A minibinder against the ribosomal silencing factor RsfS

The surface that the binder covers on RsfS, here from a Deltaproteobacteria bacterium, combines strands, short helices and loops, with aromatic and aliphatic side chains among several acidic ones.

Target sequence: MAEILGRLADDKKALDILVMNLEGLTDIADYFVIVSGTGERHVRTIADGVREGMKEKEVRPAATEGYDEGRWVILDFQSVIVHIFLASLRELYDLESLWIEARKYRIKKENENIEVGNE

Starting binder, 94 residues: MKKLLKRILKALKKKKKGYTLKFSKKELEYLKKNAEILKEEYPDYVDESVEEAISKVDDSDDGDGDDVEVTLTLRKLIILATIIQAAYVIYISQ

Here is the predicted structure of the unmutated complex.
């Protein structure tokens, strides 16, 4: 599911798509998918794309928060939580460091390019 | 302050409907001060969600004179953790 959510965000041109594996560290979720948007409308567009893409798979988020402001949108799909940040806020909040021991990997544009080069 | 962050992260190990944490009055002041620092340095960062989380903690200050038990949702608890972490980063960068 996390890769599907990351690709849906990529389809809407989300930046810096990071997947964090939280298994064994917390029961909050199995994965975080953290992405960036360039502006408030872009953040909302990414959120729309993710929700609509998952709706086609008959999956809805259990919760959506922050959509109207477009600064930090949370889409809670239970096993995976998607965080869509305005890029400037992402560096400040730095969720990646809250679970620094979590395994992390990036989703590149077009799946076939993931893991081919040195990151 | 680092001890407070560790307590919050420890509470986040389980998904619950409500998280009950015990804060001293000094810890509550620290959270409010850090939110003020974020608001002053980065006014775009402090929004309704952040203010609501802090208000929930502040309202609990009606209790006894020592420690205050606060029950927070998962998202409010995450917000408090990120406030501490962000303010610390700003502090050490000065």
């Amino acid at each position: 599911m996390a890769e599907i959510l990351g690709r849906l965000a990529d389809d809407k041109k989300a930046l810096d798509i990071l997947v964090m594996n939280l298994e064994g560290l917390t029961d909050i979720a199995d994965y975080f998918v953290i992405v960036s948007g360039t502006g408030e409308r872009h953040v909302r567009t990414i959120a729309d794309g993710v929700r609509e893409g998952m709706k086609e798979k008959e999956v809805r988020p259990a919760a959506t928060e922050g959509y109207d402001e477009g600064r930090w949108v949370i889409l809670d799909f239970q096993s995976v939580i998607v965080h869509i940040f305005l890029a400037s806020l992402r560096e400040l909040y730095d969720l990646e460091s809250l679970w620094i021991e979590a395994r992390k990997y990036r989703i590149k544009k077009e799946n076939e390019n993931i893991e081919v080069g040195n990151e | 302050m680092k001890k407070l962050l560790k307590r919050i992260l420890k509470a986040l190990k389980k998904k619950k409907k409500g998280y009950t944490l015990k804060f001293s009055k000094k810890e509550l002041e620290y959270l409010k001060k850090n939110a003020e620092i974020l608001k002053e340095e980065y006014p775009d960062y402090v929004d309704e969600s952040v203010e609501e989380a802090i208000s929930k903690v502040d309202d609990s200050d009606d209790g006894d004179g020592d420690d205050v038990e606060v029950t927070l949702t998962l998202r409010k608890l995450i917000i408090l953790a990120t406030i501490i972490q962000a303010a610390y980063v700003i502090y050490i960068s000065q």

All structures and binding changes here are computed, and none is confirmed by measurement. Mutations are always in the binder, and the partners they contact belong to the target. Each trial is compared with the reference, the best design so far. The first reference is the starting binder, which cannot be placed reliably on the target.

Trial 1. If Asn34Ser + Thr82Ala is introduced, the predicted verdict for binding is improvement. The binder now has a defined position, with Ala82 in its fourth helix resting against target Trp72 and Tyr93. Ser34 makes no lasting contact. A small nonpolar side chain may suit this aromatic patch better than threonine, though neither mutation is tested alone. This becomes the reference.

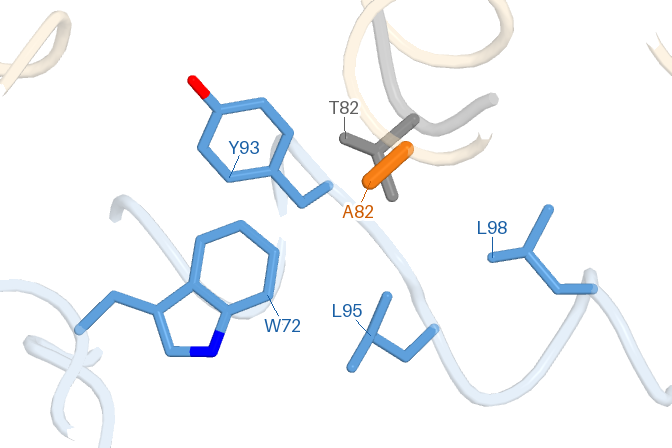
Thr82Ala near target Trp72, Tyr93, Leu95 and Leu98, with the old side chain gray, the new one orange and target residues blue. Here and below, any dashes link polar atoms that lie close in one sampled model; the text goes by what most predictions agree on, which may be fewer bonds.

Trial 2. Introduced into the binder, Leu9Lys + Asp44Glu gives a predicted affinity that is conserved. Lys9 keeps leucine's contact with target Leu98 and adds a hydrogen bond to its backbone. Glu44 retains the backbone hydrogen bond to target Arg71, and binder Lys14 gains a salt bridge with Asp27. The additions bring no clear benefit, and the reference stays.

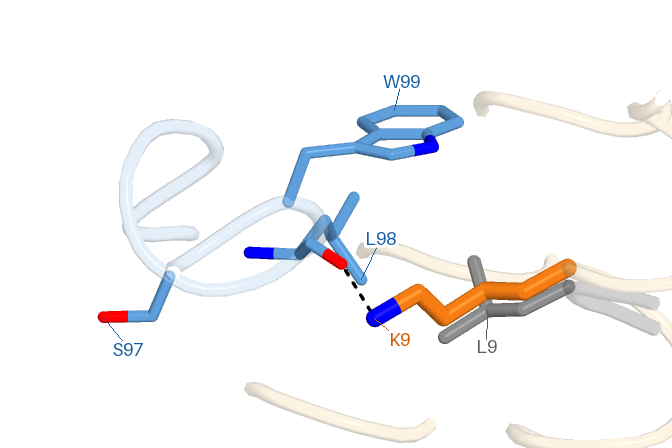
Leu9Lys beside target Ser97, Leu98 and Trp99.

Trial 3. Leu5Ile + Ile79Phe is expected to leave affinity for the target intact. Position 5 only grazes target Leu98 with either side chain. Phe79 reaches target Tyr93 as well as the original partner, Trp72, and binder Leu38 picks up Leu92. There seems to be room for a ring but little reward, so neither mutation is kept.

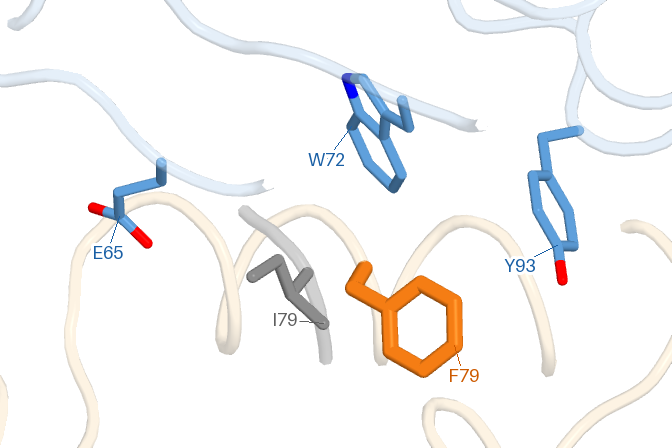
Ile79Phe with target Glu65, Trp72 and Tyr93.

Trial 4. With Leu9Gln + Leu74Phe, binding would probably be unchanged. Gln9 still lies against target Leu98, while Phe74 adds His83 to leucine's contact with Ile28. Binder Arg75 and Ile78 gain contacts, but binder Gln85 loses Leu98 and its hydrogen bond to the Asp94 backbone. Gains and losses may cancel, and the reference stands.

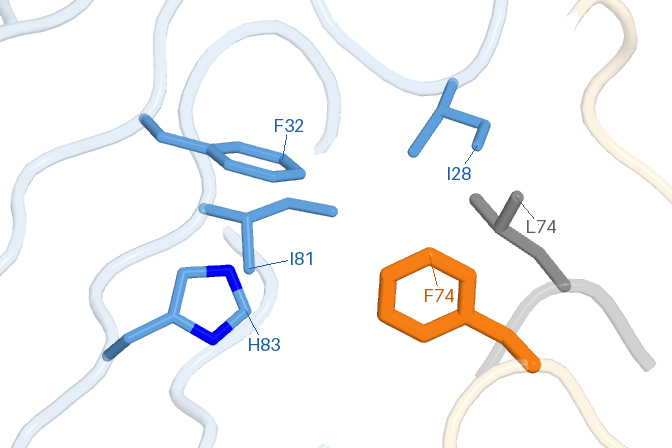
Leu74Phe among target Ile28, Phe32, Ile81 and His83.

Trial 5. Under Tyr45Met + Lys76Asp, computed affinity holds steady. Met45 gives up tyrosine's hydrogen bond to target Ser88 but still covers Ser88, Leu89 and Leu92, which suggests that nonpolar contact matters more here than the hydroxyl. Asp76 in the binder loses lysine's faint contact with target Glu65. The pair is set aside.

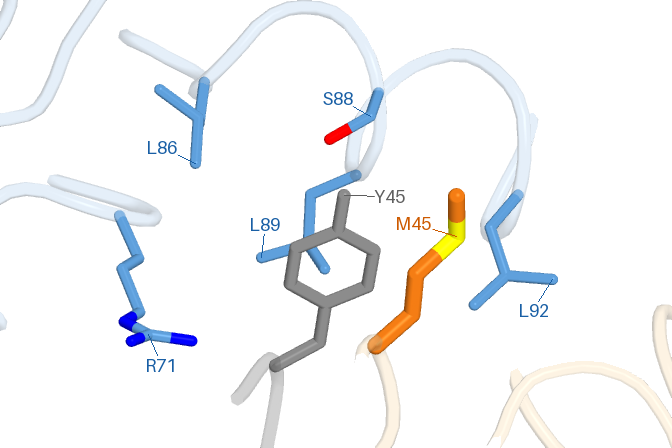
Tyr45Met with target Arg71, Leu86, Ser88, Leu89 and Leu92.

Trial 6. According to the prediction, Tyr45Met + Glu52Arg + Leu74Glu makes the binder no better or worse at holding the target. Met45 contacts target Ser88 and Leu92, without the hydrogen bond or Leu89. Arg52 removes a negative charge near target Glu65, but Glu74, still against Ile28, puts one near target Asp76. One repulsion may simply replace another. The reference is unchanged.

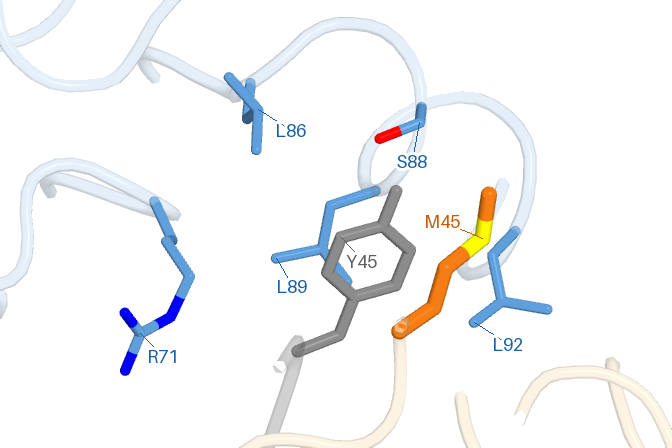
Tyr45Met in this variant, near target Arg71, Leu86, Ser88, Leu89 and Leu92.

Trial 7. If Leu38Tyr + Ile78Ala + Ala82Gly is introduced, the predicted verdict is severe impairment. The binder can no longer be placed reliably. In the reference, Leu38 meets target Tyr93, Ile78 brushes Ile28 and Phe32, and Ala82 sits on Trp72 and Tyr93. Trimming side chains could hollow out this nonpolar center, glycine could weaken the helix, and tyrosine could crowd its neighbors. These causes cannot be separated, and the variant is dropped.

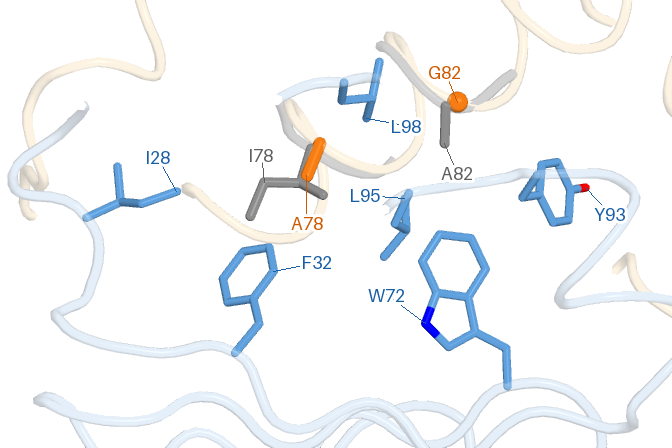
Ile78Ala + Ala82Gly laid onto the earlier design's pose, with target Ile28, Phe32, Trp72, Tyr93, Leu95 and Leu98.

Trial 8. Ser49Thr + Ile78Val + Gln85Thr gives a predicted affinity that is compromised, again without a dependable placement. In the reference, Ser49 contacts target Glu65, and Gln85 lies on Leu98 while hydrogen bonding to the backbone of Tyr93 and Asp94. Threonine is probably too short to do the same, though shortening Ile78 or branching position 49 may also contribute. None is kept.

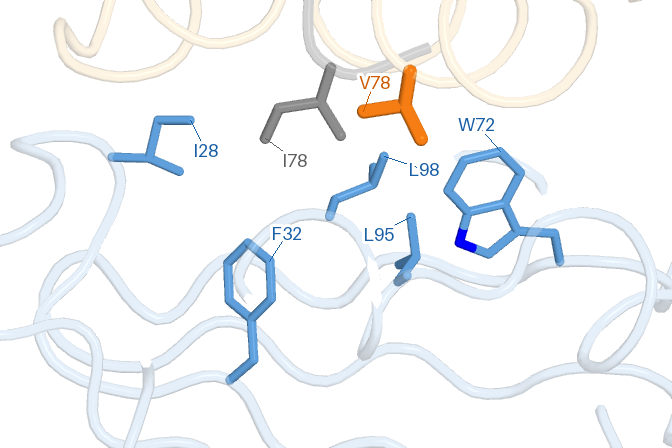
Ile78Val with target Ile28, Phe32, Trp72, Leu95 and Leu98.

Trial 9. Lys15Arg + Glu52Arg is expected to raise affinity for the target. In a binder loop, Lys15 touches target Ile28 and hydrogen bonds to the Gln78 backbone. Arg15 instead bonds to the Ile28 backbone, lies against both residues and forms a salt bridge with target Asp76. Binder Lys13 gains a hydrogen bond to the Leu25 backbone. Arg52 has no stable partner but removes the like charge near Glu65. Both arginines plausibly suit this acidic surface, and the variant becomes the reference.

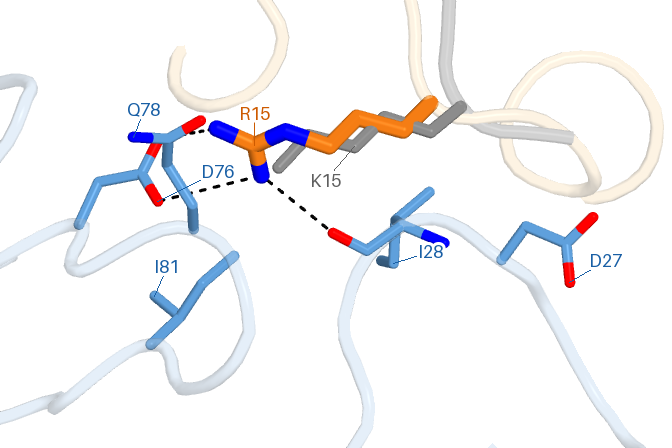
Lys15Arg with target Asp27, Ile28, Asp76, Gln78 and Ile81.

Trial 10. With Lys2Ser + Asp47Pro + Val89Arg, binding would probably be greatly improved. Asp47 only skims target Glu69 and Arg71, whereas Pro47 settles against Arg71 and Leu89 and may stiffen its loop. Where Val89 has no lasting contact, Arg89 reaches a salt bridge with target Asp94 and a hydrogen bond with Ser97. Position 2 stays uninvolved. Binder Tyr45 adds a backbone hydrogen bond to Tyr93, while binder Arg75 loses Glu65. The proline and arginine are the likely contributors, in unknown shares. All three are carried forward.

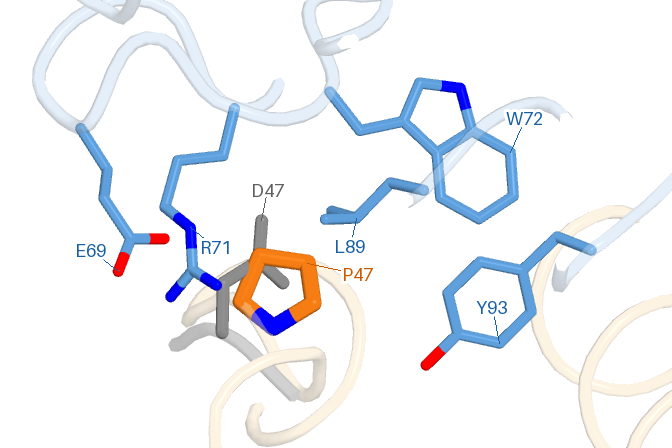
Asp47Pro with target Glu69, Arg71, Trp72, Leu89 and Tyr93.

Trial 11. Under Arg15Ala + Asp44Ser + Leu74Met, computed affinity goes down sharply. Ala15 has only slight contact with target Asp27 and Ile28, losing arginine's hydrogen bond and its salt bridge with Asp76. Binder Lys13 also lets go of Leu25. Ser44 loses the backbone hydrogen bond to target Arg71, while Met74 keeps Ile28 and adds Ile81. Loosening of both binder loops is a plausible cause, despite scattered new contacts. The reference stays.

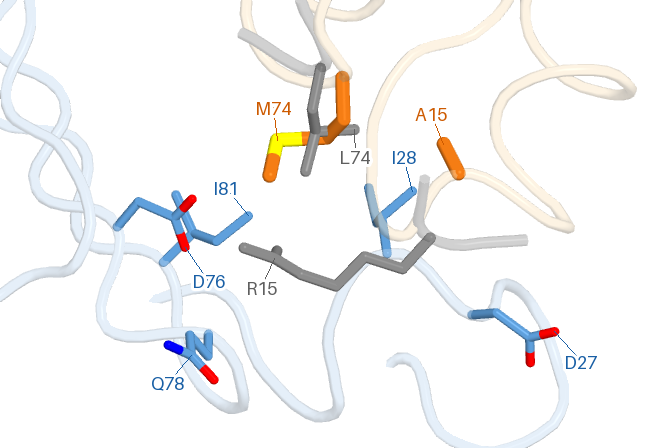
Arg15Ala + Leu74Met with target Asp27, Ile28, Asp76, Gln78 and Ile81.

Trial 12. According to the prediction, Leu9Met + Tyr45Met makes the binder better at holding the target. Leu9 contacts target Trp99 in the reference, and the flexible, nonpolar Met9 spans Leu98 too. Met45 preserves tyrosine's contacts, and binder Arg89 trades its bond with Ser97 for one to the Leu92 backbone. Earlier variants carrying Met45 were neutral, which points toward Met9, but their backgrounds differ. This is the new reference.

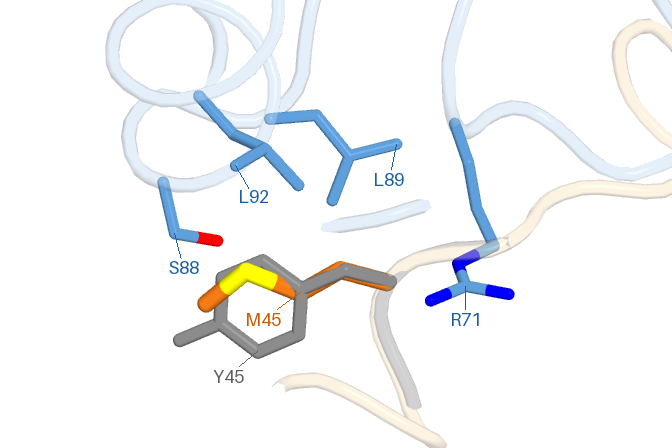
Tyr45Met with target Arg71, Ser88, Leu89 and Leu92.

Trial 13. If Lys13Leu + Glu48Lys is introduced, the predicted verdict is severe impairment, and no reliable complex emerges. In the reference, Lys13 hydrogen bonds to the backbones of target Leu25 and Asp27. Glu48 lies against target Glu69 and bonds to it through its own backbone, despite their like charges. Lysine might seem the better match there, so charge alone does not explain the result. The pair is discarded.

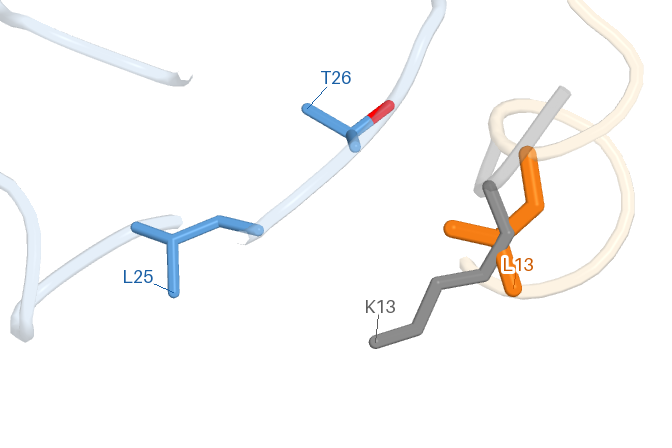
Lys13Leu laid onto the earlier design's pose, beside target Leu25 and Thr26.

Trial 14. Lys13Leu + Gln94Glu gives a predicted affinity that is badly compromised, with the placement again uncertain. Leucine's side chain cannot hydrogen bond to target Leu25. Binder Gln94, the last residue, has no lasting contact to lose, although glutamate adds negative charge to a binder facing an acidic surface. The contacts leave the cause open, and the reference stands.

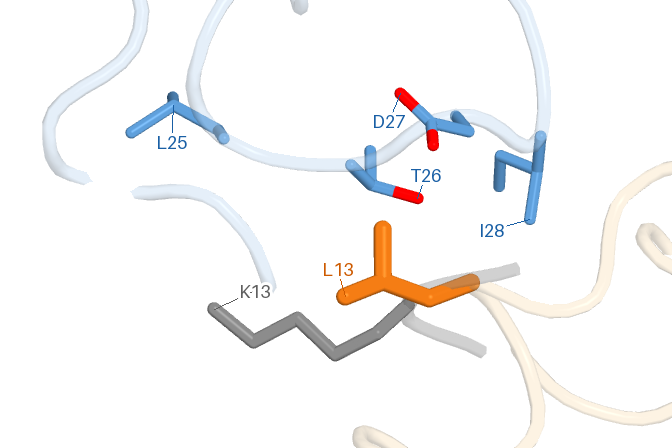
Lys13Leu laid onto the earlier design's pose, with target Leu25, Thr26, Asp27 and Ile28.

Trial 15. Lys13Leu + Arg75Ser is expected to leave affinity intact. Leu13 loses the bond to target Leu25 but keeps the backbone pairing with Asp27. Ser75 gives up Ala63 and the salt bridge with target Asp76, contacting Glu65 and Ile74 instead. Leu13 can thus be tolerated, so the two preceding losses probably depend on the accompanying mutations. The reference is retained.

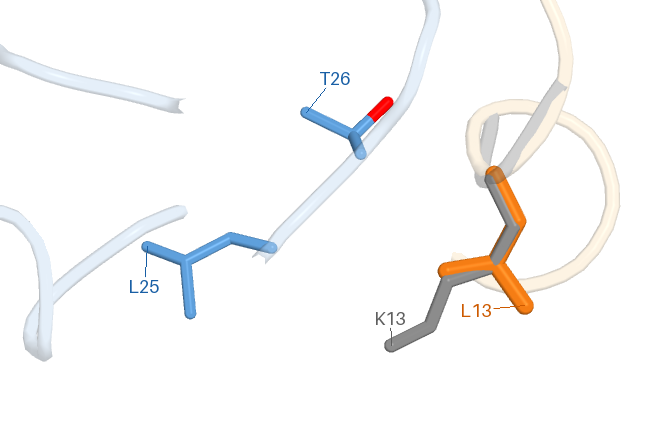
Lys13Leu beside target Leu25 and Thr26.

Trial 16. With Val46Leu + Ile83Phe, binding would probably be severely compromised. Leu46 loses valine's light contact with target Arg71 and Tyr93, while Phe83 presses on Tyr93, which isoleucine only grazes. Binder Asp44 loses its bond to Arg71, and Met45 shifts from Ser88 and Leu92 toward Tyr93. The extra bulk may displace this binder loop. Neither mutation is kept.

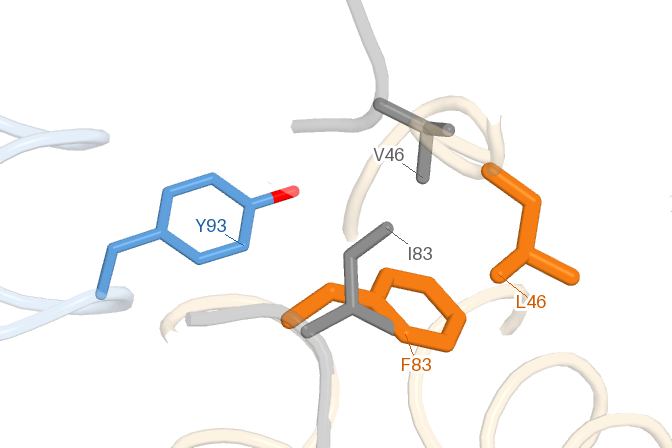
Val46Leu + Ile83Phe beside target Tyr93.

The best design is that of trial 12, with a confidently modelled interface and far better predicted binding than the start. It carries Lys2Ser + Leu9Met + Lys15Arg + Asn34Ser + Tyr45Met + Asp47Pro + Glu52Arg + Thr82Ala + Val89Arg.

Final sequence: MSKLLKRIMKALKKRKKGYTLKFSKKELEYLKKSAEILKEEYPDMVPESVERAISKVDDSDDGDGDDVEVTLTLRKLIILAAIIQAAYRIYISQ

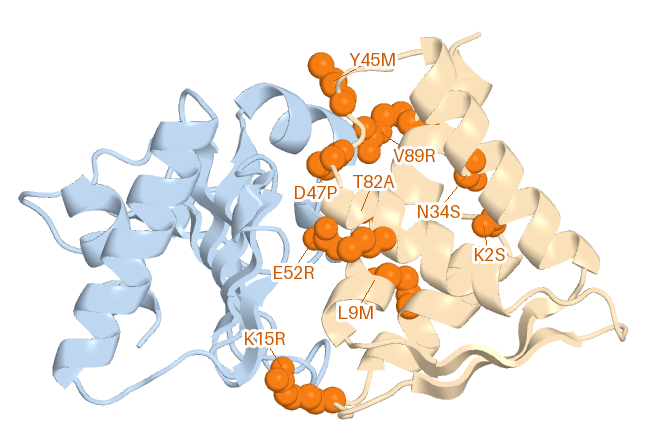
The final complex, with the target pale blue, the binder pale orange and side chains that differ from the start as orange spheres.

The predictions favor a closely fitted nonpolar center over target Trp72, Leu92 and Tyr93, formed by binder Ala82, Ala86, Leu38, Val50 and Ile79. Beside it, they favor methionine at binder position 9 for target Leu98 and Trp99, methionine or tyrosine at 45 for Leu89 and Leu92, and proline at 47 against Arg71 and Leu89. Around this center they favor long polar side chains: in the final model, binder Arg15, Arg52 and Arg89 pair with target Asp76, Glu65 and Asp94, and Gln85 reaches the target backbone. Binder positions 13 and 44 supply backbone hydrogen bonds to target Asp27 and Arg71, while 9, 74 and 79 tolerate some variety.

The changes to avoid, each seen only in combination, are shrinking binder positions 15, 78, 82 or 85, enlarging 38, 46 or 83 around target Tyr93, serine at 44, and reversing the charge at 48. Added contacts alone often leave predicted binding unchanged, so the predictions favor those that preserve the fit of the binder's loops and fourth helix.